Designing an antibody against a RidA family protein

This site on a RidA family protein from Pseudomonadota is mostly loops, with acidic, basic and nonpolar side chains close together. An antibody Fv must cover the nonpolar groups without leaving their charged neighbors cut off from both water and partners.

Target sequence: MSITRYESSAVYSKVTEANGMVFTAGVIPTDLARDVTGQTSEVLAEIDRLLALAGTDKSKVVQATVWLNDIRHRDGMNTAWSAWLGGKDAPARACVEAKLIDPRMLVEISVVAVK

Starting design: VH: EVQLVESGGGLVQPGGSLRLSCAASGFTISDFYMNWVRQAPGKGLEWVGEIKNEDLDFTTHYAESVKGRFTISRDDSKNSLYLQMNSLKTEDTAVYYCARLGGLFEFERDEEYYKAPWGQGTTVTVSS VL: DIVMTQTPLSLSVTPGQPASISCKSSQSLQGGKGPILLNWVLQKPGQSPQRLIYEASNRASGVPDRFSGSGSGTDFTLKISRVEAEDVGVYYCMQTASSTTFGQGTKLEIK

A model of the two together, with the target as the first chain:
Amino acid sequence: MSITRYESSAVYSKVTEANGMVFTAGVIPTDLARDVTGQTSEVLAEIDRLLALAGTDKSKVVQATVWLNDIRHRDGMNTAWSAWLGGKDAPARACVEAKLIDPRMLVEISVVAVK
Amino acid sequence: EVQLVESGGGLVQPGGSLRLSCAASGFTISDFYMNWVRQAPGKGLEWVGEIKNEDLDFTTHYAESVKGRFTISRDDSKNSLYLQMNSLKTEDTAVYYCARLGGLFEFERDEEYYKAPWGQGTTVTVSS
Amino acid sequence: DIVMTQTPLSLSVTPGQPASISCKSSQSLQGGKGPILLNWVLQKPGQSPQRLIYEASNRASGVPDRFSGSGSGTDFTLKISRVEAEDVGVYYCMQTASSTTFGQGTKLEIK
């Protein structure tokens, strides 16, 4: 058994892979001036990039966790989420409220995919 | 003591370029977003732009009045912030401050985080 | 950009009397349940700006308790309960919710 790590720092990896499973870190937006739909779109585009590093894609995502700074942002998040999925391959998803590291940050998402 | 010191100001002709530096001491900028703010003679404060830290991939945002002409950068190993100003206009004449304005959750650590140091400024004059 | 509008732009106060400065934003300064990203900044004559109030109502370290901030939504107020000579300068409200913008400034003078 081996673990592959992608884009690592001293304290975390953006992606890890083991036993045919791919795990992303919590992915956060960088353009904090956008609304929750825009921030979610940026986060999901980064998730696409990270999954590709490990040789997988969004059709293979089995689990997702969505953290919102306010649960009332769920509908705005779902707008970007639904567009990203394109009506297929919905993962098991939790959507919860949490305090995020920057007060302008409205969403953070982590996914688990299979290869 | 937490301190920010700007340098590199001077007289430049319209259309010219100038590079400002900001040296930080007493704290490590790598944990913070950093900002440039300017003040034209006899006028109020105007935000120029912000650069995030490594957690947000060093992304930058600019005031519309300078977008496309100014570039903010940082070198965390030198504890320094920079402002590259190109295509300067007479309306860019101002005192330029570097500042720590916030951006991370502010109640979480200690009172030093919220002192929000500003430098003493460096003067840029754009005239023919 | 979020427009910040201060009133009044100039204020002359007898020492020992209260002062009040209003700041209105063109949109909410709070993202969901997050803090209100409204600050008050003072620039004393010949000095660099300094933060007085963060998150609408919290005093920065070393700021006297005669300064207080309040407000929510788009309407914010800075109050000085008893103005002292050292309070002279220009007061700015500053939002950090979407890019950073400042109000026009309120010049406080002693009469």

All structures and binding outcomes here are computer predictions, not measurements. Numbering is sequential along each chain. Each variant is built on and compared with the working design, the best so far.

Problem: What does heavy-chain L56Y do in CDR-H2?

Solution: Computed binding goes down. Leucine nestles against target I28, T30, L32 and M105, whereas the tyrosine variant has no reliable placement. The larger ring may not fit this mostly nonpolar patch.

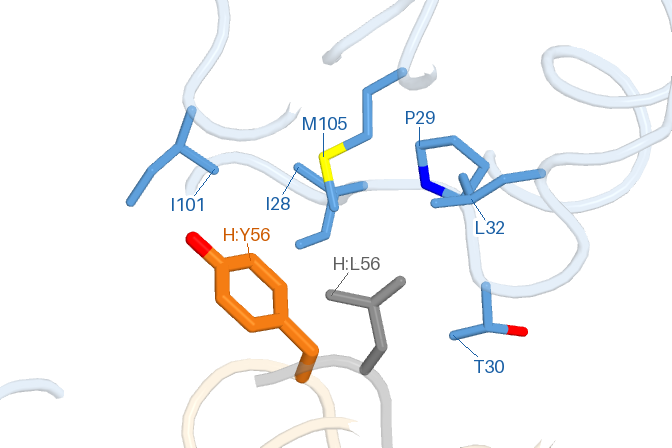
Heavy-chain L56Y, old side chain gray and new orange, beside target I28, T30, L32 and M105 in blue. Only one of the repeated predictions is pictured each time, with dashes for its possible hydrogen bonds; a bond that most other predictions lack is treated as absent in the text.

Problem: How does heavy-chain F105Y/light-chain S99R fare?

Solution: Computed binding goes up, and both edits enter the working design. In CDR-H3, tyrosine keeps phenylalanine's packing against target K99 and I101 and its backbone hydrogen bond to I101, while also reaching D102 and P103. In CDR-L3, arginine forms a salt bridge with target D31, where serine has no lasting contact. Either edit could be responsible.

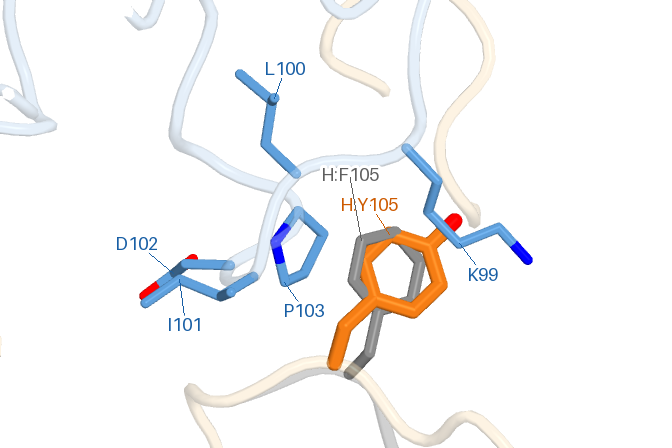
Heavy-chain F105Y beside target K99 through P103.

Problem: What follows from heavy-chain Y105T/F107I, both in CDR-H3?

Solution: Computed binding goes down. Threonine adds hydrogen bonds to the target backbone at L100, I101 and D102, but gives up packing against D102 and P103. Isoleucine loses phenylalanine's contact with target K99. The new bonds apparently cannot make up for the missing rings.

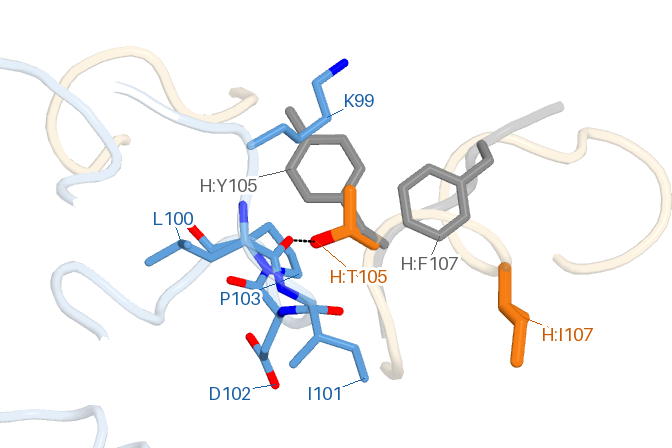
Heavy-chain Y105T/F107I with target K99 through P103.

Problem: What about heavy-chain L56D/Y105F?

Solution: Computed binding goes down sharply. The variant cannot be placed with confidence, so its contacts are unknown. Since the starting design accommodates heavy-chain F105, suspicion falls on putting a charge beside target I28, L32 and M105, though that edit is not tested alone.

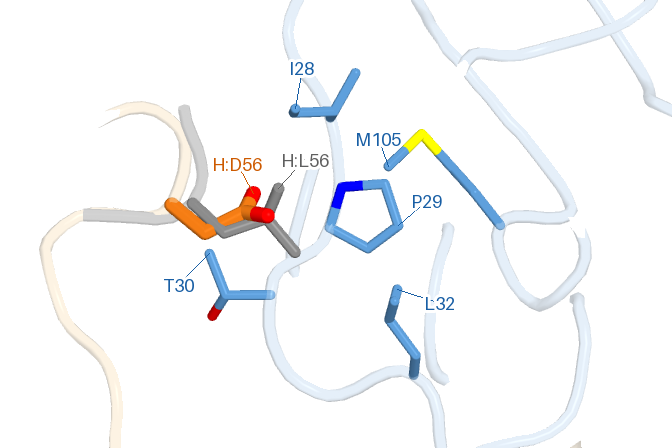
Heavy-chain L56D, overlaid on the earlier design's pose, near target I28, T30, L32 and M105.

Problem: How does light-chain L37Y fare in CDR-L1?

Solution: It sends computed binding far down. Leucine rests against target P103, while tyrosine lies against R104 and hydrogen-bonds to its backbone. Heavy-chain H61 gains contact with target D31, but light-chain G31 loses its bond to target N69, and light-chain K33 its packing against target D70. The bulky ring may displace its own loop.

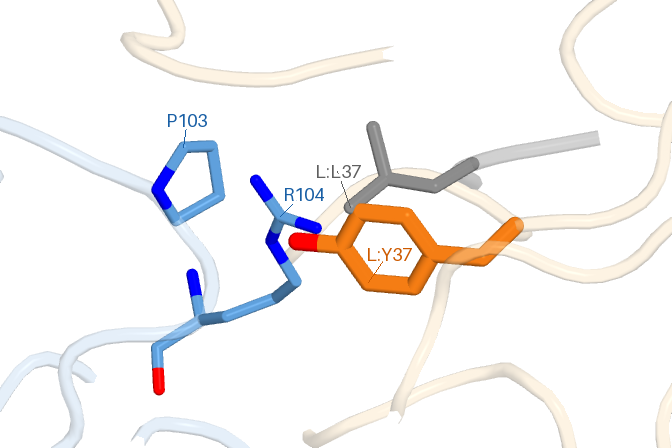
Light-chain L37Y beside target P103 and R104.

Problem: What does light-chain T96E/R99Y do in CDR-L3?

Solution: Computed binding goes up, and both edits are kept. Threonine only grazes target R104, whereas glutamate bonds to it through its own backbone. Tyrosine replaces the salt bridge to target D31 with a hydrogen bond and adds packing against A33. Both the ring's coverage and an acid near target R104 could help.

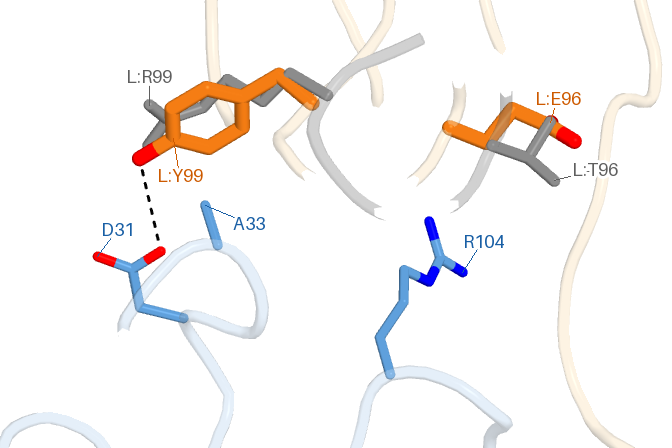
Light-chain T96E/R99Y with target D31, A33 and R104.

Problem: What happens with heavy-chain D55K/light-chain K33A?

Solution: Computed binding goes down steeply. Beforehand, the CDR-H2 aspartate hardly meets target I28, while the CDR-L1 lysine contacts target D70 and forms a salt bridge with E97. No dependable arrangement emerges afterward. Losing that bridge is a plausible cause, but the heavy-chain charge reversal may also matter.

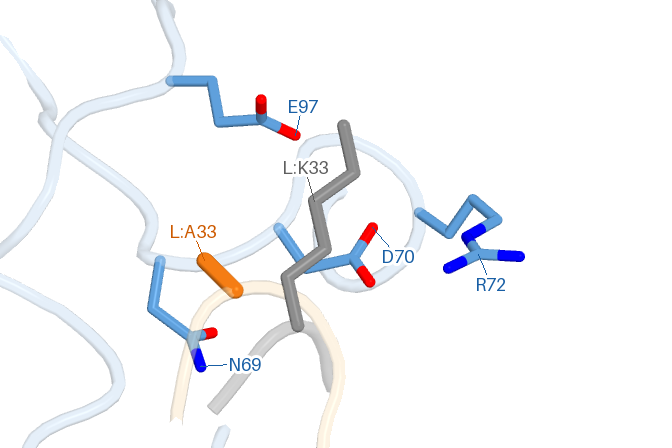
Light-chain K33A, overlaid on the earlier design's pose, near target N69, D70, R72 and E97.

Problem: What does light-chain E96L do alone?

Solution: Computed binding goes down. Both residues make the same backbone hydrogen bond to target R104, so the contacts do not explain this. Glutamate's charge may complement the arginine at a distance.

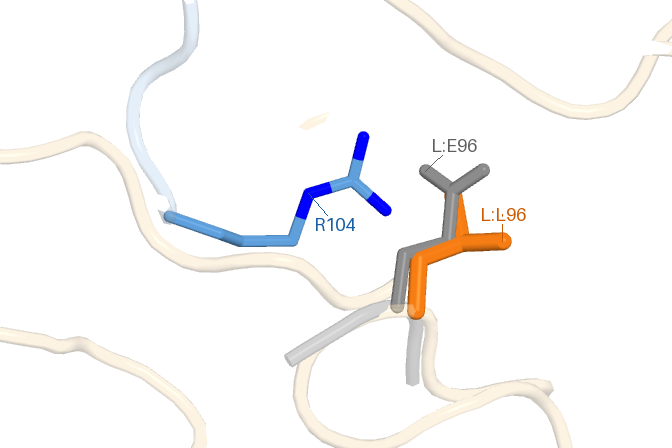
Light-chain E96L beside target R104.

Problem: How does light-chain A97V/Y99R fare in CDR-L3?

Solution: The pair takes computed binding far down. Arginine restores the salt bridge to target D31 but loses tyrosine's packing against A33. Valine, like alanine, only skims the target. Meanwhile, target R104 gains a salt bridge with heavy-chain E50 and approaches the like charge of heavy-chain K52. The interface may shift unfavorably, but neither edit can be singled out.

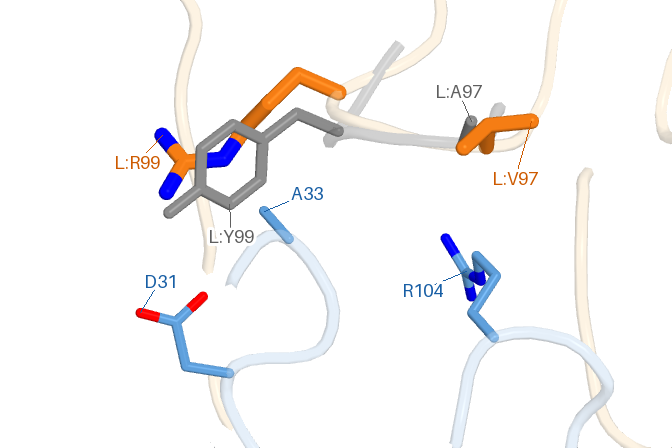
Light-chain A97V/Y99R with target D31, A33 and R104.

Problem: What follows from heavy-chain Y105L?

Solution: Computed binding goes down. Tyrosine lies along target K99 through P103, while leucine touches only I101 and loses the backbone hydrogen bond. New contacts elsewhere, including a salt bridge from heavy-chain E106 to target K99, do not compensate. A broad ring seems to suit this stretch.

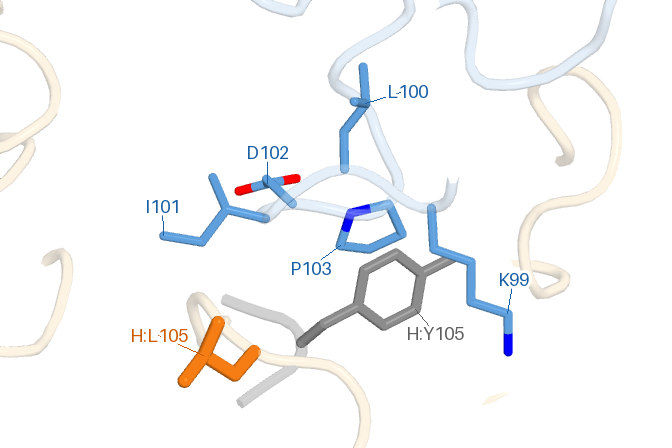
Heavy-chain Y105L alongside target K99 through P103.

Problem: What about heavy-chain L104H/light-chain L37M?

Solution: With these edits, computed binding goes down. In CDR-H3, histidine largely loses leucine's contact with target I101. Methionine preserves packing against target P103 and R104, and heavy-chain R109 gains contact with P103. Poorer nonpolar coverage of target I101 is a possible cause, though methionine's flexibility could also cost something.

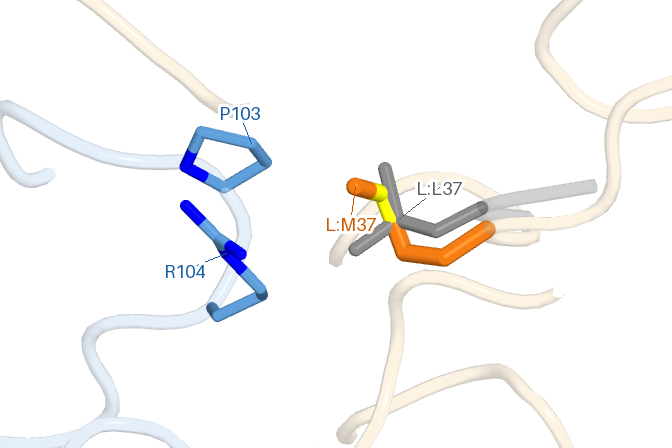
Light-chain L37M beside target P103 and R104.

Problem: What does light-chain P35D do in CDR-L1?

Solution: Computed binding goes down by a large margin. Aspartate still touches target P103, as proline does, but neighboring contacts change. The antibody loop loses its hold on target N69 and D70, gaining a backbone bond to P103 and packing against K99 instead. Proline's rigidity may maintain a more favorable loop shape.

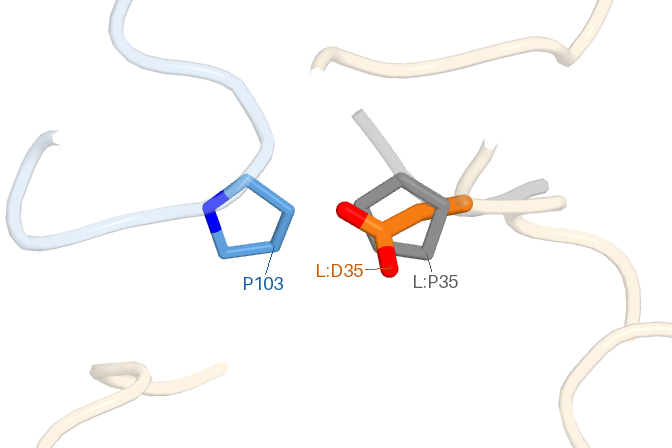
Light-chain P35D next to target P103.

Problem: What does light-chain G31K do in the same loop?

Solution: Computed binding goes up, and the edit joins the working design. Lysine keeps glycine's backbone bond to target N69, lies against R104 and L106, and hydrogen-bonds to the backbone of L32, A33 and R34. Its long stem and amino tip seem suited to spanning these target loops, outweighing the lost backbone bonds from light-chain K33 to target D70 and light-chain E96 to target R104.

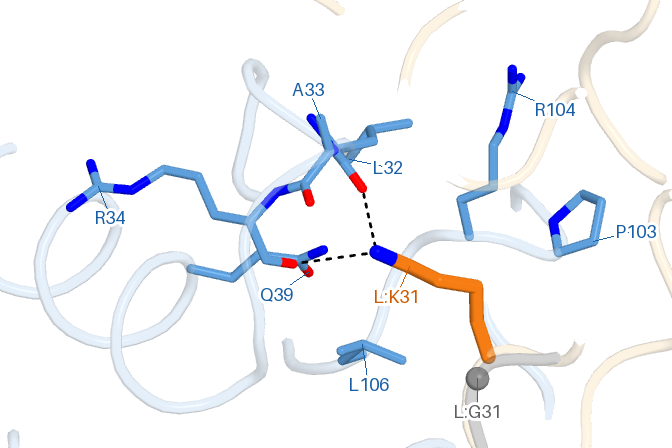
Light-chain G31K with target L32, A33, R34, R104 and L106.

Problem: How does heavy-chain L104V/light-chain G34A fare?

Solution: Computed binding goes down. Valine retains contact with target I101. In CDR-L1, alanine settles against target P103, which glycine only brushes, but light-chain P35 loses that contact. Light-chain K31 also loses its bond to target R34, while light-chain E96 regains its bond to target R104. The added methyl may nudge the loop, or valine may fill its space less well.

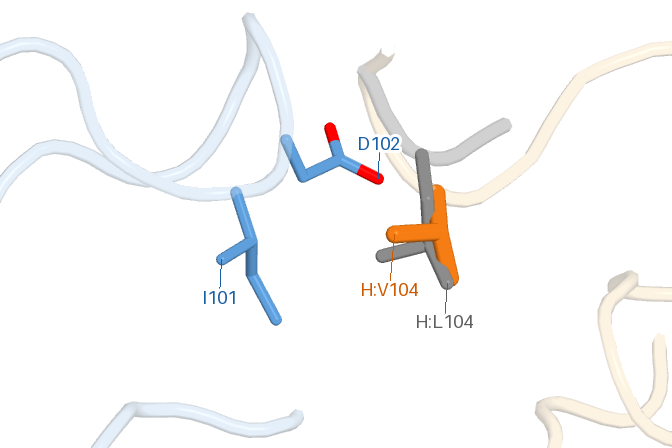
Heavy-chain L104V beside target I101 and D102.

Problem: What happens with heavy-chain Y33L/light-chain G32Y?

Solution: Computed binding goes down markedly. In CDR-H1, leucine cannot make tyrosine's hydrogen bond to target D102. In CDR-L1, the new ring meets target D70, R72 and E97, where glycine makes only glancing contacts. Other contacts appear, but heavy-chain L56 loses target T30 and L32, and heavy-chain H61 loses target D31. The missing hydroxyl, a shift forced by the ring, or both could be responsible.

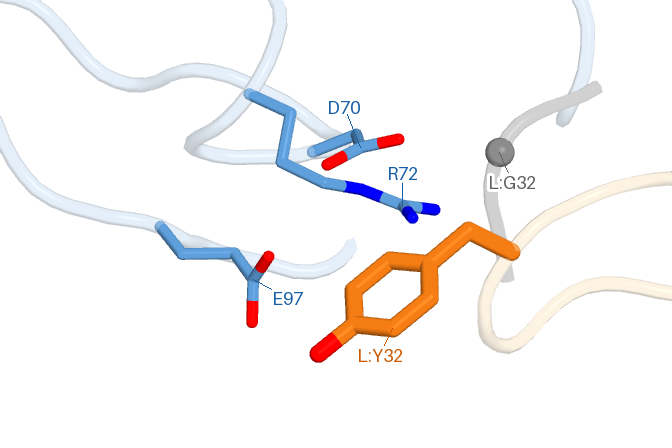
Light-chain G32Y near target D70, R72 and E97, with the old binder overlaid on the new pose.

The best design overall carries heavy-chain F105Y and light-chain G31K/T96E/S99Y. Its computed binding is far above the starting design's, and its interface is predicted with confidence.

Final design: VH: EVQLVESGGGLVQPGGSLRLSCAASGFTISDFYMNWVRQAPGKGLEWVGEIKNEDLDFTTHYAESVKGRFTISRDDSKNSLYLQMNSLKTEDTAVYYCARLGGLYEFERDEEYYKAPWGQGTTVTVSS VL: DIVMTQTPLSLSVTPGQPASISCKSSQSLQKGKGPILLNWVLQKPGQSPQRLIYEASNRASGVPDRFSGSGSGTDFTLKISRVEAEDVGVYYCMQEASYTTFGQGTKLEIK

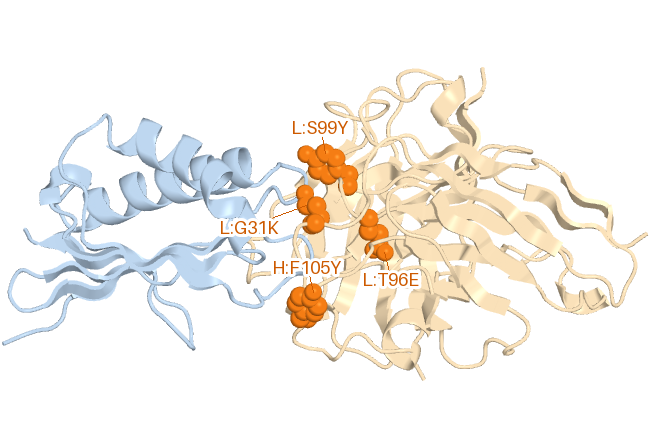
The whole final complex, target pale blue and binder pale orange, with side chains that differ from the start as orange spheres.

The predictions favor a binder that covers the target loop from K99 to L106 while also holding I28 through R34. On the heavy chain, that means a modest nonpolar side chain at 56, leucine at 104 against target I101, and an aromatic ring at 105. Heavy-chain Y33 and D57 supply polar partners for target D102 and K14.

On the light chain, the predictions favor lysine at 31 to span target loops, proline at 35 and leucine at 37 against target P103, and glutamate at 96. Lysine at 33, facing target E97, and tyrosine at 99, facing target D31 and A33, also look useful, though their support comes from paired edits. The predictions disfavor large rings at heavy-chain 56 or light-chain 37, smaller side chains at heavy-chain 105, and edits that gain a local contact while unsettling much of the surrounding interface.